The target is a DNA-binding transcriptional regulator with an XRE-family HTH domain, from Bacteroidota.

Target sequence: MAKTIYSKRRNFLSARLIQARETAGLTQTQFAEAGIISQTELSKIENGQRRVEFLLLLDLAELYAQPIEFFIPPQE

Starting binder: QNKKEIKKQKKKVLKVVKKTKKVIKKAKKVVKKKDKEKVRAIAAQVEHYEKIARYSESLRKLKSVEKLLKIQMRQLKKLIKKAKKNQ

Predicted complex (target, then binder):
């Protein structure tokens, strides 16, 4: 359950990372074969246990074929 | 010398792109409706990886794309095999 605005943003990012990977047709293990991130670390960022560093997010967006805006929570 | 390695890896990745596109054509002909969406998604991803292969100057990225293309080619071959089994 999200308790802060930071928790909500992290949950949004985690959900979009999962969606991007699955849309690309890849399991965590398959993507880890690409050598950008280990399966364990990918699991941690996908379930919100670890922050996603910005340069890593740029690489993920490119390799998943998603614009970076896909991962940015909407602003009001 | 780093440019020489990047050029060599670009050629390698583009060769895999060509092979994967041939498998996509085969898959489009034989897969059923539910798997056509998967084939279209893979085809779009392969077009994206081709752009990376042509324009990236990152050896790490080019190596990653080569591996991802091979994974997607294996997925396509599984879909083809499934479609032929269900004929």
């Amino acid at each position: 359950m999200a308790k802060t605005i930071y928790s909500k943003r992290r949950n949004f990012l985690s959900a979009r990372l999962i969606q991007a990977r699955e849309t690309a047709g890849l399991t965590q293990t398959q993507f880890a074969e690409a050598g950008i991130i280990s399966q364990t670390e990918l699991s941690k960022i996908e379930n919100g246990q670890r922050r996603v560093e910005f340069l890593l997010l740029l690489d993920l967006a490119e390799l998943y074929a998603q614009p970076i805006e896909f991962f940015i929570p909407p602003q009001e | 010398q780093n440019k020489k390695e990047i050029k060599k890896q670009k050629k390698k990745v583009l060769k895999v792109v060509k092979k994967t596109k041939k498998v996509i054509k085969k898959a489009k002909k034989v897969v059923k409706k539910k798997d056509k969406e998967k084939v279209r998604a893979i085809a779009a991803q392969v077009e994206h990886y081709e752009k990376i292969a042509r324009y990236s100057e990152s050896l790490r990225k080019l190596k990653s794309v080569e591996k991802l293309l091979k994974i997607q080619m294996r997925q396509l071959k599984k879909l083809i095999k499934k479609a032929k089994k269900n004929q």

All structures here are computed, and every verdict on binding is a prediction drawn from them, not a measurement.

## Mutant 1

Would the swaps Leu68Ala and Gln72Leu make predicted binding weaker or stronger?

Result: Much weaker, most likely. In the binder's third helix, Leu68 rests against the target's Leu26, Phe31, Ala34 and Leu63, while Gln72 hydrogen-bonds to the backbone of target Ala24. The mutant has no reliable docked structure. Alanine may underfill that hydrophobic patch, and leucine's side chain cannot hydrogen-bond, but the effects cannot be separated.

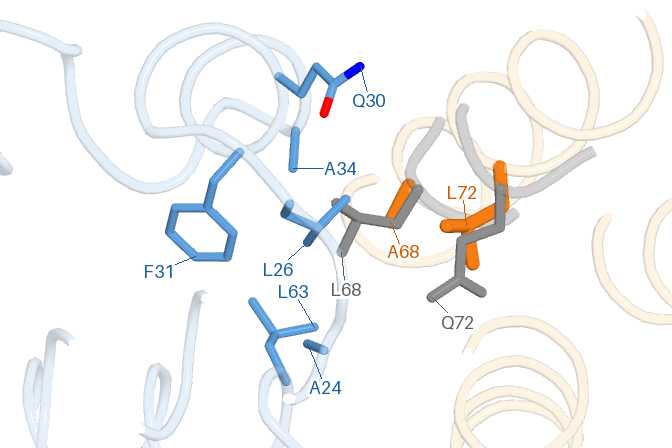
Leu68Ala and Gln72Leu near target Ala24, Leu26, Phe31 and Leu63, with old side chains gray, new ones orange and target residues blue. These views use one predicted model apiece and draw its polar contacts as dashes; the discussion ignores those that don't recur across predictions.

## Mutant 2

Gln45Glu with Ile52Phe: keep or toss?

Result: Toss; predicted binding worsens. Both sit in the binder's second helix. Glu45 still touches target Ala24 but loses glutamine's hydrogen bond to the Leu63 backbone, plausibly because it lacks a donor. Phe52 meets target Glu62 as isoleucine did. Either swap could be responsible.

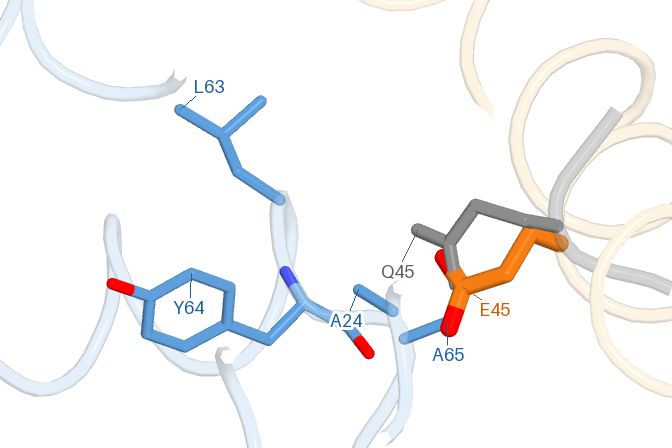
Gln45Glu beside target Ala24, Leu63, Tyr64 and Ala65.

## Mutant 3

Could Ser64Asp with Leu68Lys boost predicted affinity?

Result: No, they likely reduce it sharply. Ser64, in the binder's third helix, touches target Ala34 and Ile36 and hydrogen-bonds to the Ala34 backbone. No dependable pose emerges after the swaps, perhaps because both bring charge to a largely nonpolar surface.

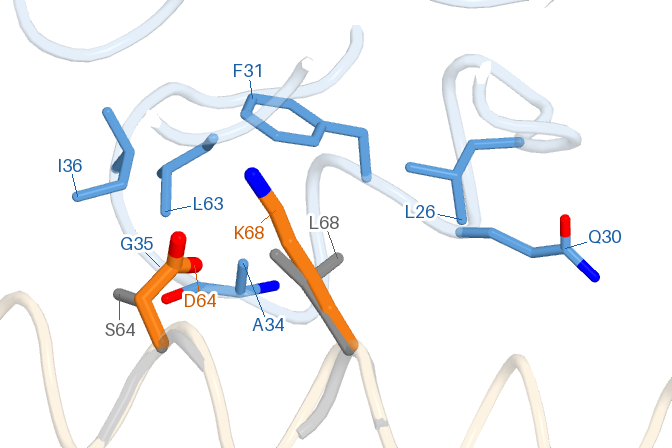
Ser64Asp and Leu68Lys, laid onto the earlier design's pose, near target Phe31, Ala34, Ile36 and Leu63.

## Mutant 4

Are Tyr49Gln and Lys61His expected to make this a weaker binder?

Result: Yes, far weaker in the prediction. Tyr49, on the binder's second helix, lies against target Leu63 and hydrogen-bonds to its backbone. Lys61, on the third, forms a salt bridge with target Glu62. The mutant's placement is uncertain, so the cost of losing either interaction is unknown.

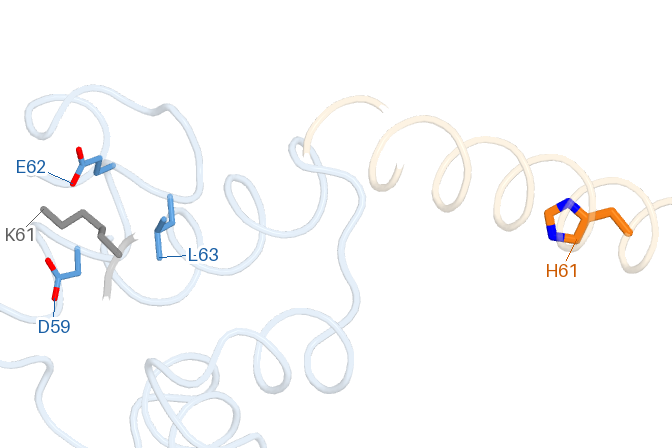
Lys61His, laid onto the earlier design's pose, near target Asp59, Glu62 and Leu63.

## Mutant 5

With Lys32Gly and Lys61Leu, does the modelled binder hold on as well as before?

Result: Yes, and it is predicted to hold better. Binder position 32 lies in a loop, with no consistent target contact either way. Leu61 trades the Glu62 salt bridge for packing against target Asp59 and Leu63, and binder Ser64 now reaches Leu63 too. The added packing may help, though neither swap is tested alone. Both are carried forward.

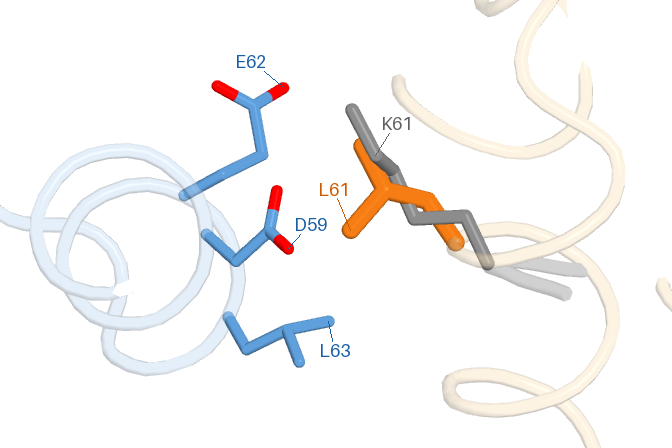
Lys61Leu beside target Asp59, Glu62 and Leu63.

## Mutant 6

Is the Gln75Leu mutant predicted to bind more weakly or more strongly than the best design so far?

Result: More weakly, most likely. Gln75, further along the binder's third helix, hydrogen-bonds to target Gln30 and the backbone of loop residue Gly25. Leucine merely leans on Gln30, suggesting that this spot rewards a polar tip.

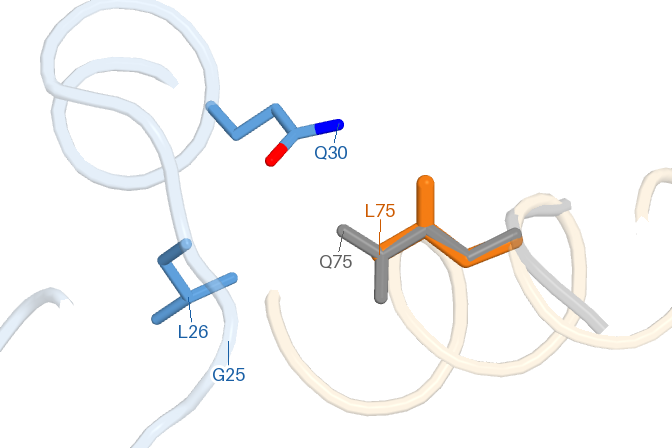
Gln75Leu beside target Gly25, Leu26 and Gln30.

## Mutant 7

Lys67Tyr: keep or toss?

Result: Toss; modelled binding worsens. Both side chains touch target Ala34 from the third helix. With tyrosine, however, binder Ile71 loses contact with target Glu33, and binder Arg74 loses its salt bridge to it. The ring may disturb these neighbours.

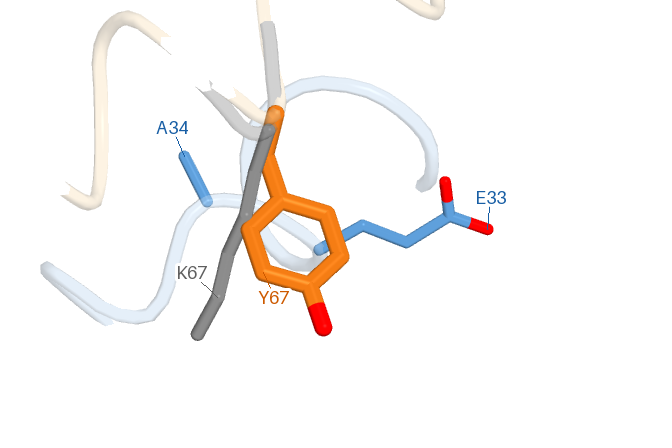
Lys67Tyr beside target Glu33 and Ala34.

## Mutant 8

Could Leu61Ala with Leu68Thr boost computed affinity?

Result: No, a large drop is predicted. Both leucines cover target Leu63, and with these shorter side chains no convincing complex forms. Lost hydrophobic packing is a plausible cause.

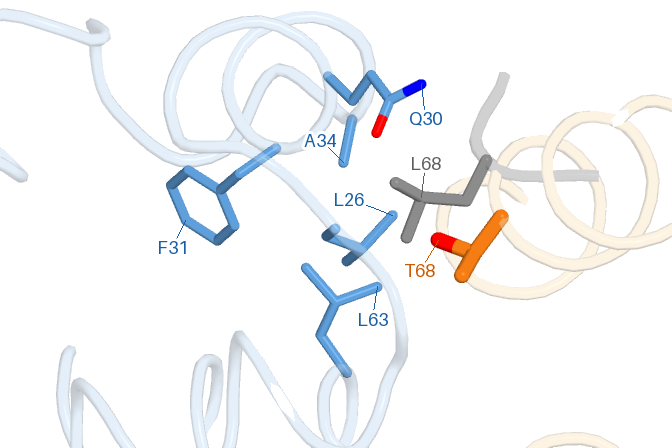
Leu68Thr near target Leu26, Phe31, Ala34 and Leu63.

## Mutant 9

Is Ile71Asp predicted to make this a weaker binder?

Result: Yes, it is expected to be much weaker. Ile71, in the binder's third helix, lies against target Gln30 and Glu33. Aspartate puts a negative charge beside Glu33, which probably repels it. Binder Tyr49 also loses its hold on target Leu63, and binder Leu68 leaves Leu26.

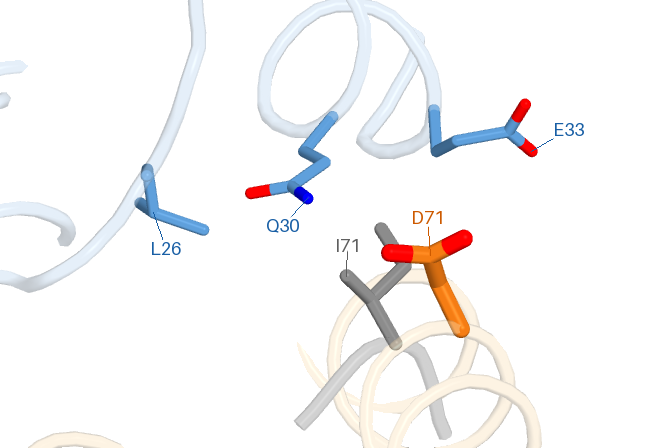
Ile71Asp beside target Leu26, Gln30 and Glu33.

## Mutant 10

With Ser64Lys and Leu68Asn, is the binder expected to hold on as well as before?

Result: No, its predicted hold is far poorer, with no trustworthy pose. A long, charged lysine may fit badly by target Ile36 and Leu63, while polar asparagine seems ill suited to the patch around Phe31.

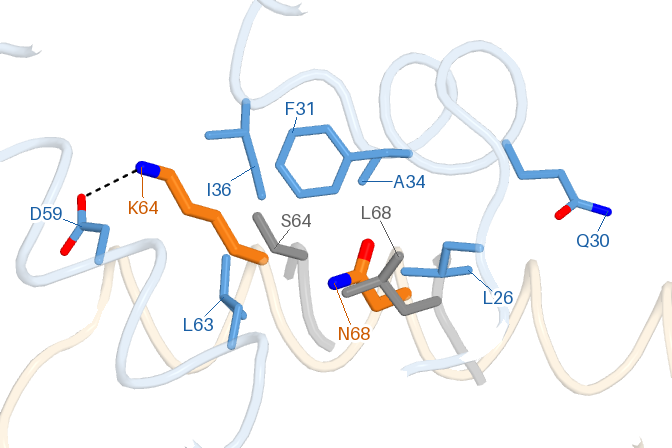
Ser64Lys and Leu68Asn near target Phe31, Ala34, Ile36 and Leu63.

## Mutant 11

Would the Ile71Val mutant be expected to bind more weakly or more strongly?

Result: More strongly, most likely. Valine keeps the contacts with target Gln30 and Glu33, and binder Lys67 now touches Glu33 as well. The smaller nonpolar side chain may let the helix settle more comfortably. Val71 joins the best design so far.

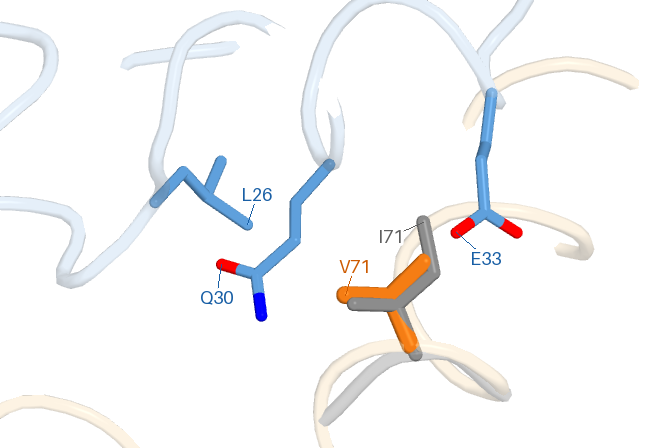
Ile71Val beside target Leu26, Gln30 and Glu33.

## Mutant 12

Ile52Thr with Val71Ile: keep or toss?

Result: Toss; computed binding worsens. Thr52 replaces packing against target Glu62 with a hydrogen bond, while binder Gln45 loses its bond to the Leu63 backbone. Ile71 touches the same residues as valine, but undoes the previous gain, so threonine need not be to blame.

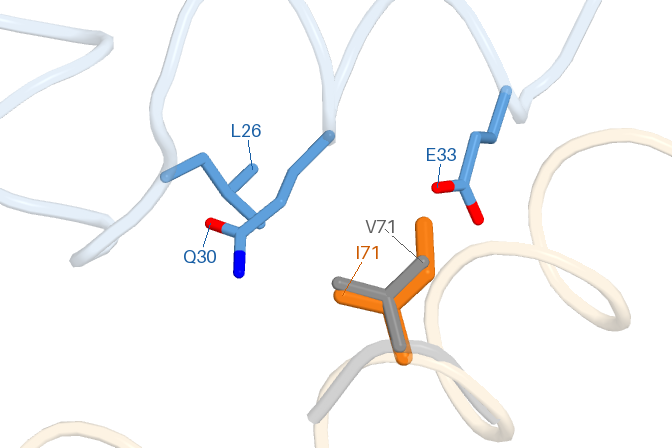
Val71Ile beside target Leu26, Gln30 and Glu33.

## Mutant 13

Could Gln75Gly boost modelled affinity?

Result: No, it likely reduces it. Glycine gives up the hydrogen bonds to target Gly25 and Gln30, and tends to destabilize helices. Leucine also lacked those bonds, which points to them as glutamine's contribution.

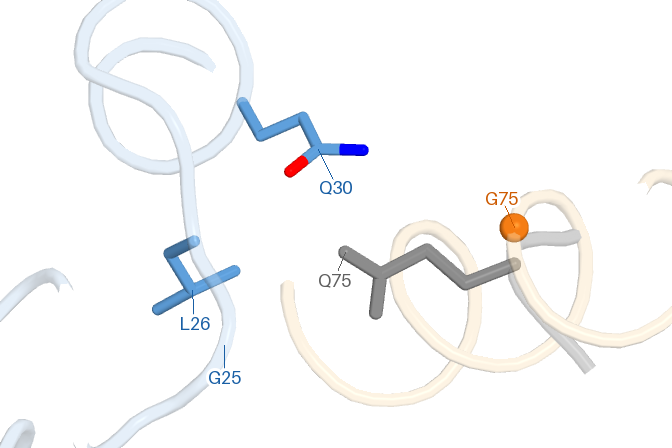
Gln75Gly beside target Gly25, Leu26 and Gln30.

## Mutant 14

Are Val65Met and Leu68Phe expected to make this a weaker binder?

Result: Yes, much weaker by prediction, and the docking becomes uncertain. Val65, in the binder's third helix, only grazes target Leu63. Both replacements are hydrophobic but larger, so crowding at either position may be the trouble.

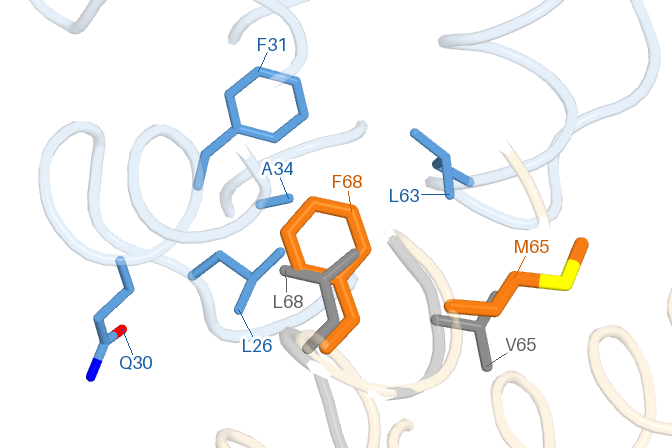
Val65Met and Leu68Phe near target Leu26, Phe31, Ala34 and Leu63.

## Mutant 15

With Ser64Ala and Gln72Tyr, does the modelled binder hold on as well as before?

Result: Yes, and likely better. Ala64 loses serine's hydrogen bond but still nestles against target Ala34, Ile36 and Leu63. Gln72 has only been brushing target Ala24, whereas Tyr72 hydrogen-bonds to its backbone and covers both Ala24 and Leu26. Either swap could supply the gain, and both are kept.

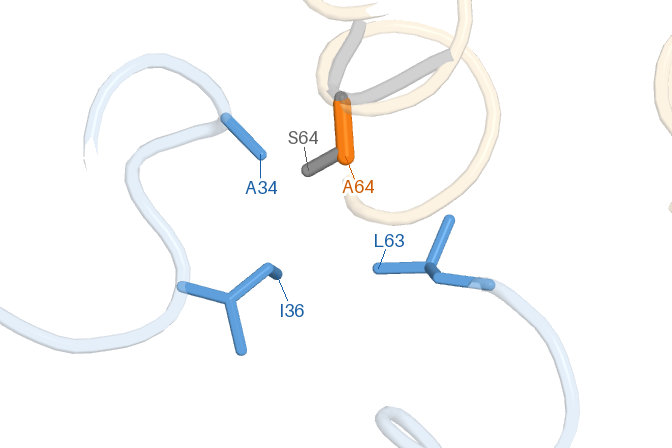
Ser64Ala beside target Ala34, Ile36 and Leu63.

## Mutant 16

Is the Leu61Ile mutant predicted to bind more weakly or more strongly?

Result: Probably neither. Isoleucine, similar in size and chemistry, makes the same contacts with target Asp59 and Leu63. The best design so far retains leucine.

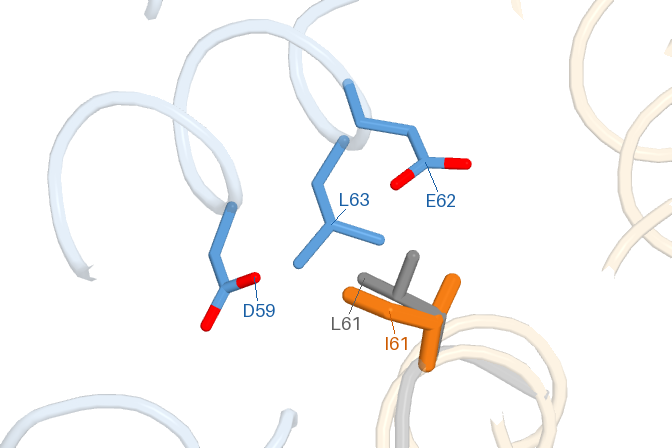
Leu61Ile beside target Asp59, Glu62 and Leu63.

## Mutant 17

Leu61Glu with Tyr72Phe: keep or toss?

Result: Either; predicted binding is about level, and the design stays unchanged. Glu61 loses leucine's packing and sits near the like-charged target Glu62. Phe72 loses the Ala24 contacts but stays on target Leu26, which binder Leu68 now touches again. The contacts do not readily explain why these losses cost so little.

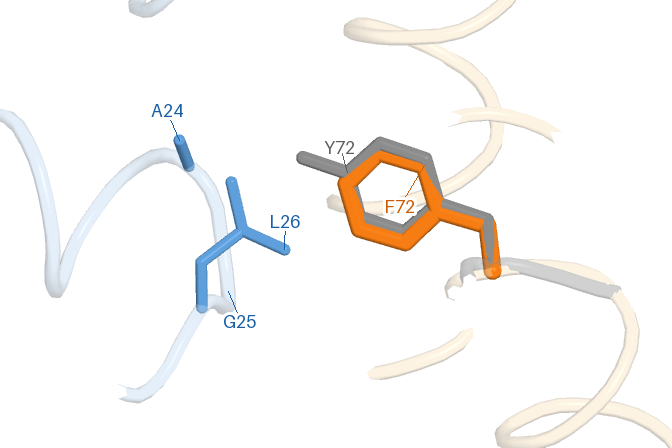
Tyr72Phe beside target Ala24, Gly25 and Leu26.

## Mutant 18

Could Tyr72Glu boost predicted affinity?

Result: No, it likely reduces it. Glutamate scarcely reaches target Ala24 and Leu26. Binder Tyr49 also lets go of Leu63, and binder Gln75 loses its bond to Gln30. Since phenylalanine was tolerated, the ring probably matters more than the hydroxyl.

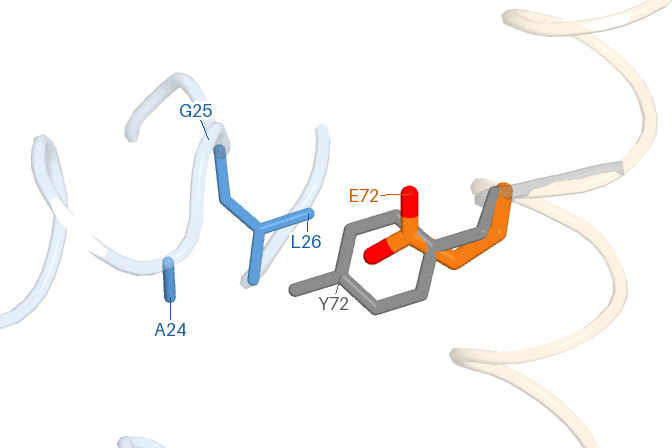
Tyr72Glu beside target Ala24, Gly25 and Leu26.

## Mutant 19

Are Ala64Leu and Tyr72Met predicted to make this a weaker binder?

Result: Yes, weaker in the model. Leu64 touches the same target residues as alanine, and Met72 keeps only Leu26. Binder Arg60, Leu61 and Lys67 lose their packing against target Ile36, Asp59 and Glu33, respectively. Leucine may wedge the surfaces apart, though losing the ring could also contribute.

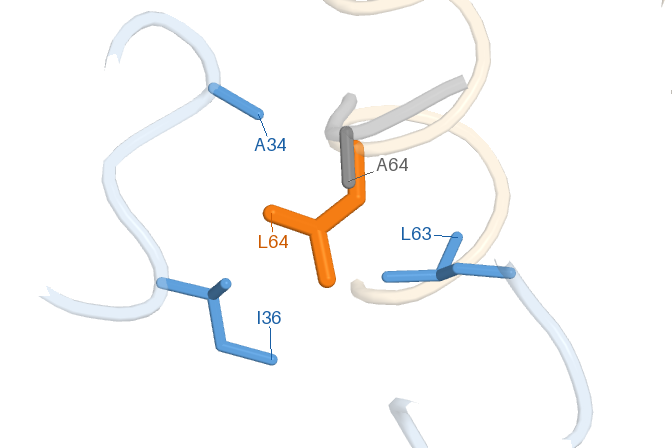
Ala64Leu beside target Ala34, Ile36 and Leu63.

## What the predictions favor

The best design overall is mutant 15, carrying Lys32Gly, Lys61Leu, Ser64Ala, Ile71Val and Gln72Tyr. Its interface is confidently modelled, and its predicted binding is far better than the starting binder's.

Final binder: QNKKEIKKQKKKVLKVVKKTKKVIKKAKKVVGKKDKEKVRAIAAQVEHYEKIARYSESLRLLKAVEKLLKVYMRQLKKLIKKAKKNQ

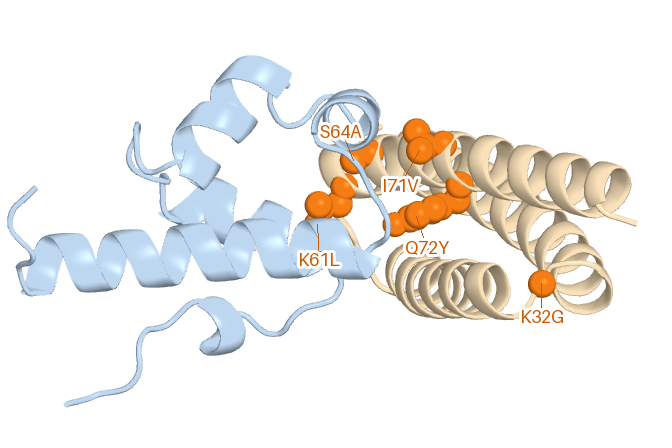
The final complex, with the target pale blue, the binder pale orange and side chains that differ from the start as orange spheres.

The predictions favor leucine at binder position 68, against the target's Phe31, Ala34 and Leu63. Every mutant replacing it fares far worse, although each carries a second swap. Nearby, they favor a small residue at 64, valine at 71 and, tentatively, an aromatic ring at 72 over target Leu26. Position 61 appears more tolerant.

Polar contacts surround this core. The predictions favor binder Gln75 for its bonds to target Gly25 and Gln30, and Lys67 alongside Arg74 at target Glu33. From the second helix, Gln45 and Tyr49 bond to the target's Leu63 backbone and Ile52 rests on Glu62, though none is tested alone. The changes to avoid are negative charge at 71 or 72, tyrosine at 67, loss of the polar tip at 75 and, probably, bulk or charge at 64.